Reading side-chain changes in an antibody Fv designed against RPAP2

The starting design is an antibody Fv modelled against helices and loops of its target, the RNA polymerase II subunit B1 CTD phosphatase RPAP2 homolog from Cyclorrhapha.

Target: MTTEKGEQLRQQLIAAVVKKRAAIARAHEIVIRLMEPGIPEPEFLSLLWGIDPSNYSDIVDERDINKLCGYPLCSNILENVPKQKYSISASKNKVYDLTERKKFCCGYCFKASEYIKAQVPVSPLWLRDREVRPKFQLLPRDTT

Starting design: VH: EVTLKESGPALVKPTQTLTLTCTFSGFSLSSIGMGAGWIRQPPGKALEWLANILWRDRKSYNPSLKNRLTISKDTSKNQVVLTMTNMDPVDTATYYCARLEGRAFAVWGQGTMVTVSS VL: DIQMTQSPSSLSASVGDRVTITCLASEDVKASLAWYQQKPGKAPKLLIYAADILQSGVPSRFSGSGSGTDYTLTISSLQPEDFATYYCQQYFFSPWTFGGGTKVEIK

This is the structural model for those sequences.
């Protein structure tokens, strides 16, 4: 490898590391932002492109630690949620896992959160500049 | 109704430490999701962000001033305090405190002019 | 750091004119953008947050738009009380940064 070609390759590798670290730092800022109550919908939808599903799970978990509903668009305090890890339906002889449901104030927020999380891309954050951004969609509130 | 008022010295000598206090009325700093920031404006110039303090005592500072700034809150007095060390004449500015609403500065104090001069 | 570049730096317009001010970010700020109005001798006043949400109490002639790196403040029909300097500000990534300001003069 020539000295000039070797230096060019070295600069490309440095730039890639810087790009990756920057993307991770920006995702961390988004997690911090979405732990707080009161985010507007346009801002929320725009921020999703900067995170992955692991980051999204961190947001829900951090909100739970602070007694906030796990759904980032919700500002409700977590109060009367089920304490049980499981519930049992005698009529269906079935056990329900409530671990994730406990992080949400109501059934709608749980469903809405899972609905948006499923749309968050799994691709590496620092490689997304060449990807087509999805049109993130919120679960309609009155889907009854 | 939320109001904010800055207080502190109007005149500071070079090398001295500036301490500014922001007092909130109609709003509790102990509430979940509550935050504040400090912004300054040199005469005739643009706004410059200095520091934020968020509800979990998370602090952030303008890196150009990081070693000179300290932000804290006193929830018992409903106050946010900014300390800036080693003042210089270039730090002459109007200093504003502001309340964060979803990270936008939604409510501002009237500002306090701080002059740094021998 | 994310640099915010406003244009124009100043403009002169007549009452009733449509005024457009632009703000260019050095990287995507994810709609985490605010606009402020500052009259001489006064504290700034929040007009727009989240790029396009009008702050409570702000006249509807003010509107915000944009995404990514390009954002715009529009005053649909300029009024005499709109004489001021306007600042954009990103709050996406620390440090939070303001634009250099746009001075709007009423002719």
């Amino acid at each position: 490898m020539t000295t000039e070609k070797g230096e060019q390759l070295r600069q490309q590798l440095i730039a890639a590391v810087v790009k990756k670290r920057a993307a991770i730092a920006r995702a961390h800022e988004i997690v911090i932002r979405l732990m707080e109550p009161g985010i507007p919908e346009p801002e929320f939808l725009s921020l999703l492109w900067g995170i992955d599903p692991s980051n999204y799970s961190d947001i829900v978990d951090e909100r739970d630690i602070n007694k906030l509903c796990g759904y980032p668009l919700c500002s409700n305090i977590l109060e009367n949620v089920p304490k049980q890890k499981y519930s049992i339906s005698a009529s269906k002889n079935k056990v329900y896992d409530l671990t994730e449901r406990k992080k949400f104030c109501c059934g709608y927020c749980f469903k809405a959160s899972e609905y948006i999380k499923a749309q968050v891309p799994v691709s590496p954050l620092w490689l997304r500049d060449r990807e087509v951004r999805p049109k993130f969609q919120l679960l309609p509130r009155d889907t009854t | 109704e939320v109001t904010l008022k800055e207080s502190g010295p109007a005149l500071v000598k070079p090398t001295q430490t500036l301490t500014l206090t922001c007092t909130f009325s109609g709003f509790s700093l102990s509430s979940i999701g509550m935050g504040a920031g400090w912004i300054r404006q040199p005469p005739g110039k643009a706004l410059e962000w200095l520091a934020n303090i968020l509800w979990r005592d998370r602090k952030s500072y303008n890196p150009s001033l990081k070693n000179r700034l300290t932000i804290s809150k006193d929830t018992s007095k409903n106050q946010v305090v900014l300390t800036m060390t080693n003042m210089d004449p270039v730090d002459t500015a109007t200093y504003y405190c502001a309340r964060l609403e979803g990270r936008a500065f939604a409510v501002w104090g009237q500002g306090t002019m701080v002059t740094v001069s021998s | 750091d994310i640099q915010m570049t406003q244009s124009p730096s100043s403009l002169s317009a007549s009452v009733g004119d449509r005024v457009t001010i632009t703000c260019l970010a050095s990287e995507d700020v994810k709609a985490s953008l605010a606009w402020y109005q500052q009259k001489p001798g006064k504290a700034p006043k929040l007009l727009i947050y989240a790029a396009d949400i009008l702050q409570s109490g702000v006249p509807s002639r003010f509107s915000g738009s944009g995404s990514g790196t390009d954002y715009t403040l529009t005053i649909s029909s300029l009024q005499p009380e709109d004489f001021a300097t306007y600042y954009c500000q990103q709050y996406f990534f620390s440090p939070w940064t303001f634009g250099g300001g746009t001075k709007v003069e009423i002719k």

Numbering is sequential along each chain; binder residues carry VH or VL, and unprefixed residues are the target's. CDR-H2 rests against I32, M35, E36 and N66, while CDR-H3 meets the charged E29, R33 and E36. VL covers R26, I30 and the surface from P40 to L47.

All structures are computed, and each effect comes from comparing predicted interfaces, not from measurement. Each candidate modifies the reference, the best design so far.

1. Problem: Would VH G102H be a gain or a loss for binding? Solution: A large predicted loss. The backbone of this CDR-H3 glycine hydrogen bonds to R33, and with histidine the Fv has no reliable placement. Such a close approach may leave no room for a ring.

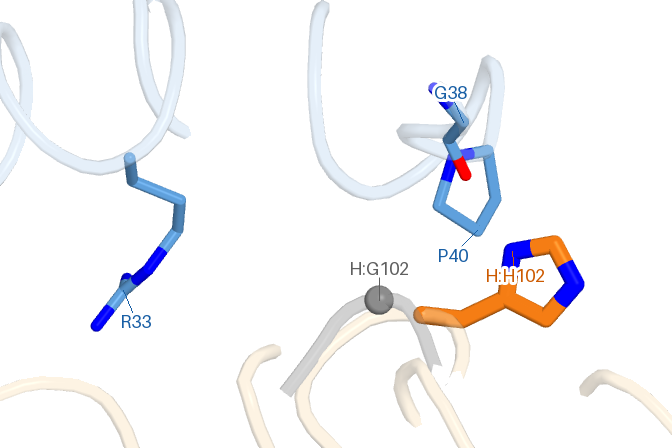
VH G102H near target R33, G38 and P40, with the old residue gray, the new one orange and the target blue. Each close-up shows one of several predicted models, with close polar atoms joined by dashes; a bond that most other predictions lack is treated as absent in the text.

2. Problem: Might the VH L54Y variant be expected to bind more poorly? Solution: Yes, much poorer binding is expected. The CDR-H2 leucine lies against E36, whereas tyrosine leaves the complex uncertain, perhaps because its longer, rigid side chain crowds that glutamate.

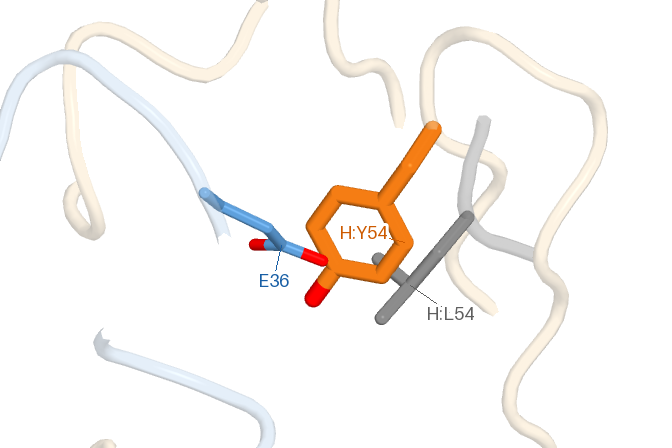
VH L54Y beside target E36.

3. Problem: Does VL S32L disrupt association with the target? Solution: Yes, predicted association is severely disrupted. The CDR-L1 serine hydrogen bonds to E43, and the leucine variant finds no convincing fit. Added hydrophobic bulk beside the carboxylate is a plausible cause.

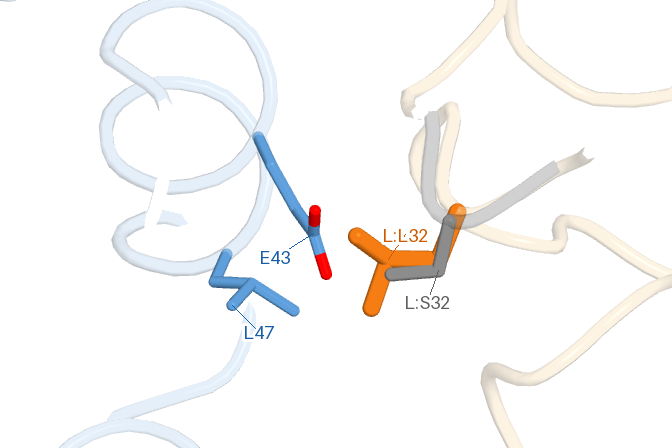
VL S32L, laid onto the reference pose, with target E43 and L47.

4. Problem: Is VH I32V + VH R56S + VL A50D + VL I53L worse at binding than the reference? Solution: Yes, it is computed to be far worse. In the reference, VH I32 touches I77, VH R56 meets M35 and hydrogen bonds to N66, VL A50 sits against P40 and E43, and VL I53 covers P40 and P42. The candidate cannot be placed dependably. Aspartate may repel E43, but no single change can be blamed.

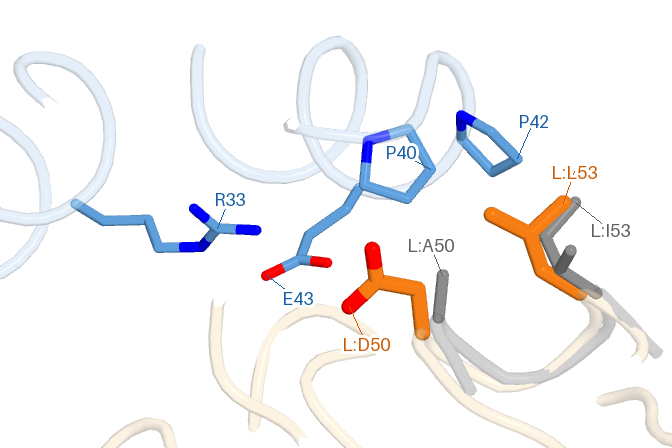
VL A50D + VL I53L, laid onto the reference pose, with target P40, P42 and E43.

5. Problem: Is VH W55H expected to increase affinity? Solution: No; a large decrease is expected. The CDR-H2 tryptophan leans on N66, and no trustworthy arrangement emerges with histidine. The smaller, more polar ring probably offers too little packing surface.

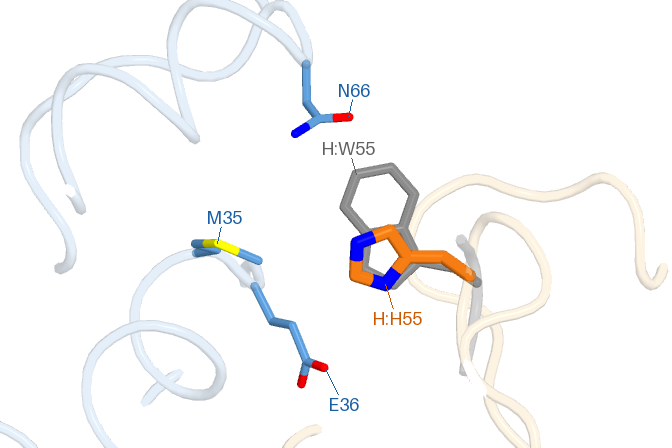
VH W55H, laid onto the reference pose, with target M35, E36 and N66.

6. Problem: Would VL K30R be a gain or a loss for binding? Solution: A large loss, as modelled. The CDR-L1 lysine lies along S46 and L47, with a backbone hydrogen bond to S46. Arginine keeps the charge yet leaves the binding mode unresolved, and the contacts do not explain why.

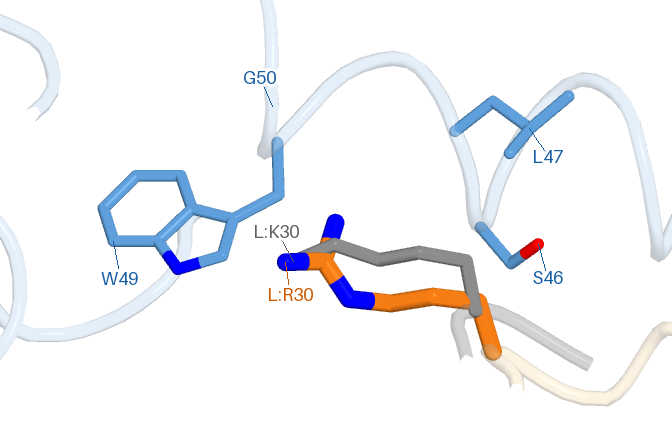
VL K30R near target S46, L47, W49 and G50.

7. Problem: Might VH R56L + VH R103M + VL K30Y + VL F92L be expected to bind more poorly? Solution: No; it is predicted to bind far better and becomes the reference. VL Y30 still touches S46 and L47 and also reaches I30, W49 and G50, a largely nonpolar patch that plausibly suits an aromatic ring. VL L92 keeps L47 and trades R26 and I30 for R33. VH L56 stays against M35 and N66 but exchanges the hydrogen bond to N66 for a backbone one to E36. VH M103 rests on R33 and E36, giving up salt bridges to E29 and E36 along with a positive charge near R33. New backbone hydrogen bonds also join VH W55 to E36 and VL S94 to E29. The credit belongs to the changes as a set.

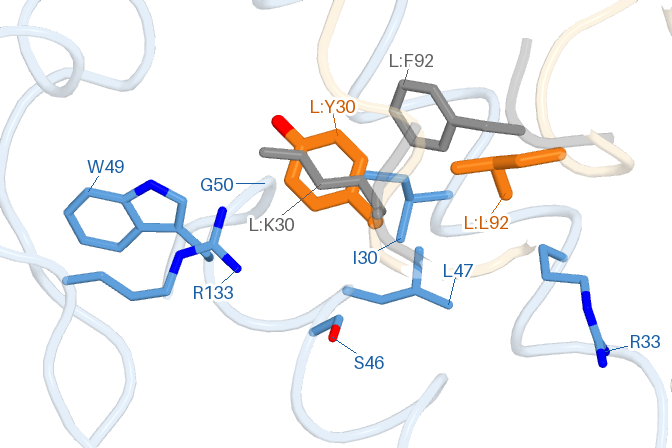
VL K30Y + VL F92L among target I30, R33, S46, L47, W49 and G50.

8. Problem: Does VL E27Q disrupt association with the target? Solution: Yes, modelled association is weakened. The CDR-L1 glutamate forms a salt bridge with R26, which neutral glutamine reduces to a hydrogen bond. Hydrogen bonds appear elsewhere, to R33 and S46, while VL S94 loses its bond to E29 and some packing on I30 and P40 disappears. The charge pair seems worth keeping.

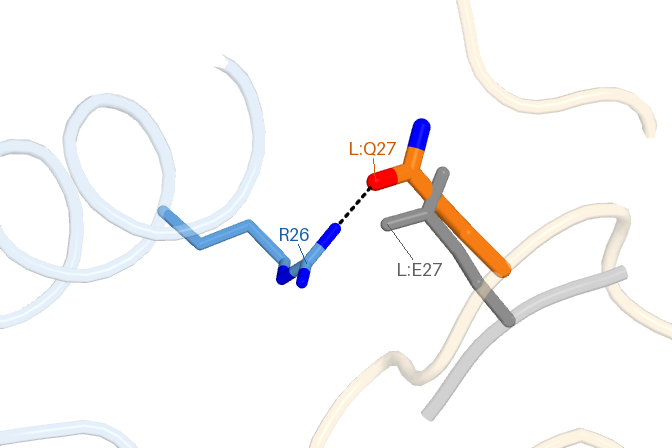
VL E27Q beside target R26.

9. Problem: Is VH W55D + VH M103D + VL Y30F + VL A50S worse at binding than the reference? Solution: Yes, far worse by prediction. In the reference, VH W55 lies against P37 and L68, VH M103 against R33 and E36, VL Y30 on the patch around W49, and VL A50 against P40 and E43. The candidate has no credible docked position. Aspartates near E36 could sacrifice packing and add repulsion, though the individual effects cannot be separated.

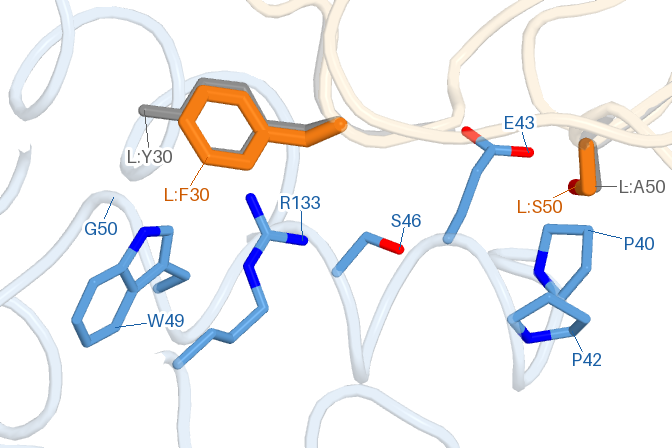
VL Y30F + VL A50S, laid onto the reference pose, with target P40, E43, S46 and W49.

10. Problem: Is VH L56F expected to increase affinity? Solution: No; a decrease is expected. Leucine in CDR-H2 touches M35, E36 and N66, while phenylalanine retains only M35. The backbone hydrogen bonds to E36 from this position and VH W55 both vanish. Despite new contacts elsewhere, the ring appears to unseat the loop.

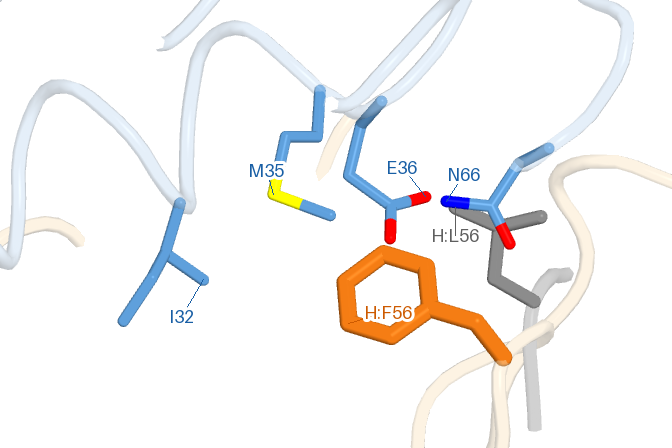
VH L56F with target I32, M35, E36 and N66.

11. Problem: Would VL D52S be a gain or a loss for binding? Solution: A predicted gain, and the change joins the reference. The CDR-L2 aspartate only grazes P42, and serine makes no lasting contact, so contacts do not explain the result. Removing negative charge in the neighbourhood of E43 might help.

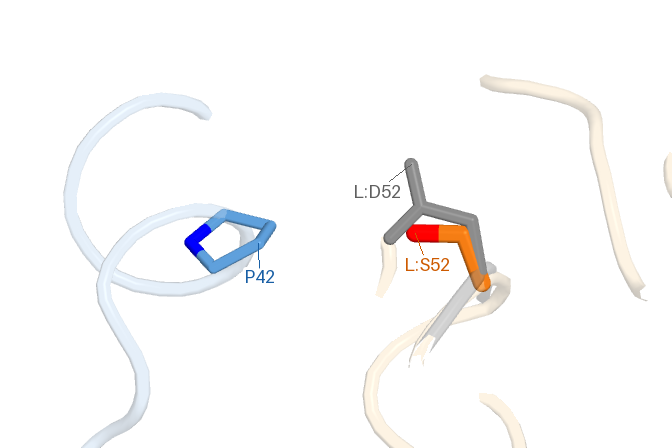
VL D52S near target P42.

12. Problem: Might VH M103R be expected to bind more poorly? Solution: No; better binding is expected, and this becomes the reference. Methionine rests against R33 and E36. The restored CDR-H3 arginine still touches R33, despite their like charges, and forms a salt bridge with E36, as VH R58 now does too. These pairs seem to outweigh lost contacts, including those of VH L56 with M35 and E36. Candidate 7 may thus have improved in spite of its methionine.

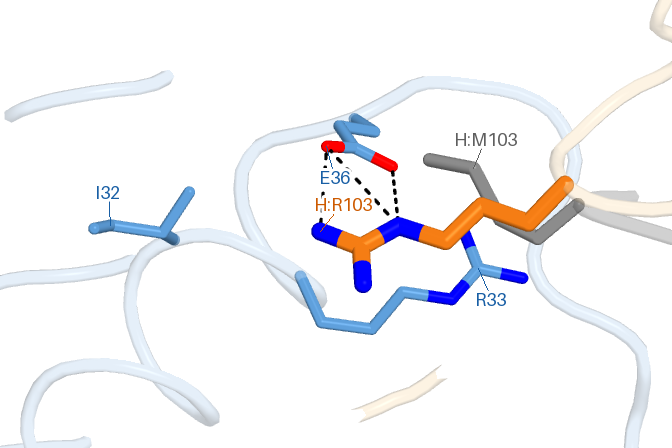
VH M103R with target I32, R33 and E36.

13. Problem: Does VL I53V disrupt association with the target? Solution: No, predicted association is about the same, and the reference keeps isoleucine. Both branched side chains reach P42 from CDR-L2, suggesting that the extra carbon adds little.

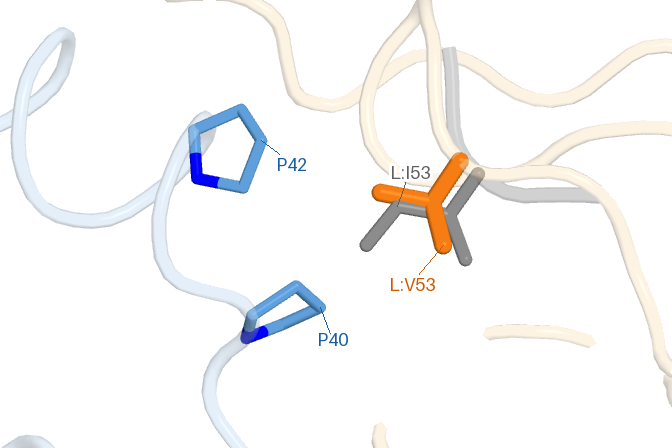
VL I53V beside target P40 and P42.

14. Problem: Is VL S32G worse at binding than the reference? Solution: No, it is computed to be roughly equivalent, and serine stays. By now the serine only brushes E43 and L47, and glycine just skims E43. Together with candidate 3, this suggests that small size matters more than the hydroxyl.

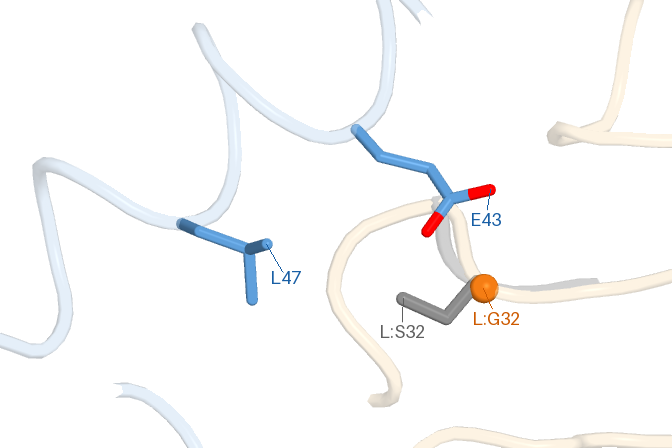
VL S32G near target E43 and L47.

The best design overall is candidate 12, predicted to bind far better than the start. It carries VH R56L + VL K30Y + VL D52S + VL F92L.

Final design: VH: EVTLKESGPALVKPTQTLTLTCTFSGFSLSSIGMGAGWIRQPPGKALEWLANILWLDRKSYNPSLKNRLTISKDTSKNQVVLTMTNMDPVDTATYYCARLEGRAFAVWGQGTMVTVSS VL: DIQMTQSPSSLSASVGDRVTITCLASEDVYASLAWYQQKPGKAPKLLIYAASILQSGVPSRFSGSGSGTDYTLTISSLQPEDFATYYCQQYLFSPWTFGGGTKVEIK

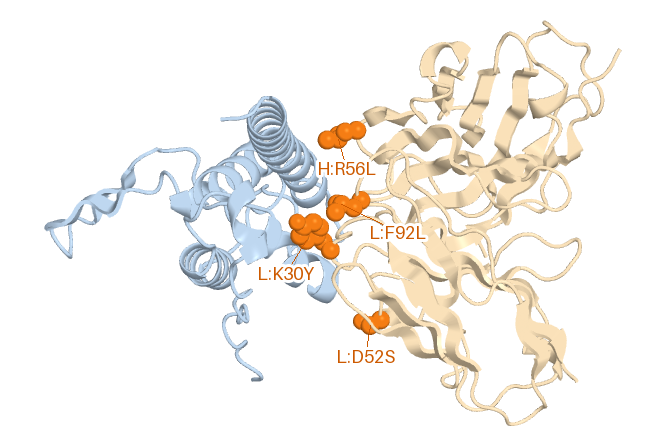
The final complex, with the target pale blue, the binder pale orange and side chains that differ from the start as orange spheres.

For this target, the predictions favor nonpolar packing supported by complementary charges. Large aromatics sit at VH W55, against P37 and L68, and at VL Y30, across I30, S46, L47, W49 and G50. Leucines serve at VH L56, against N66, and VL L92, against R33 and L47, though they and the tyrosine are introduced only as a group. Positive VH R103 and VH R58 pair with E36, and negative VL E27 pairs with R26.

The predictions also favor a small residue at VL 32, serine over aspartate at VL 52, and either isoleucine or valine at VL 53. They argue against the rings tried at VH 54, VH 56 and VH 102, histidine at VH 55, arginine at VL 30, and removing the charge at VL 27.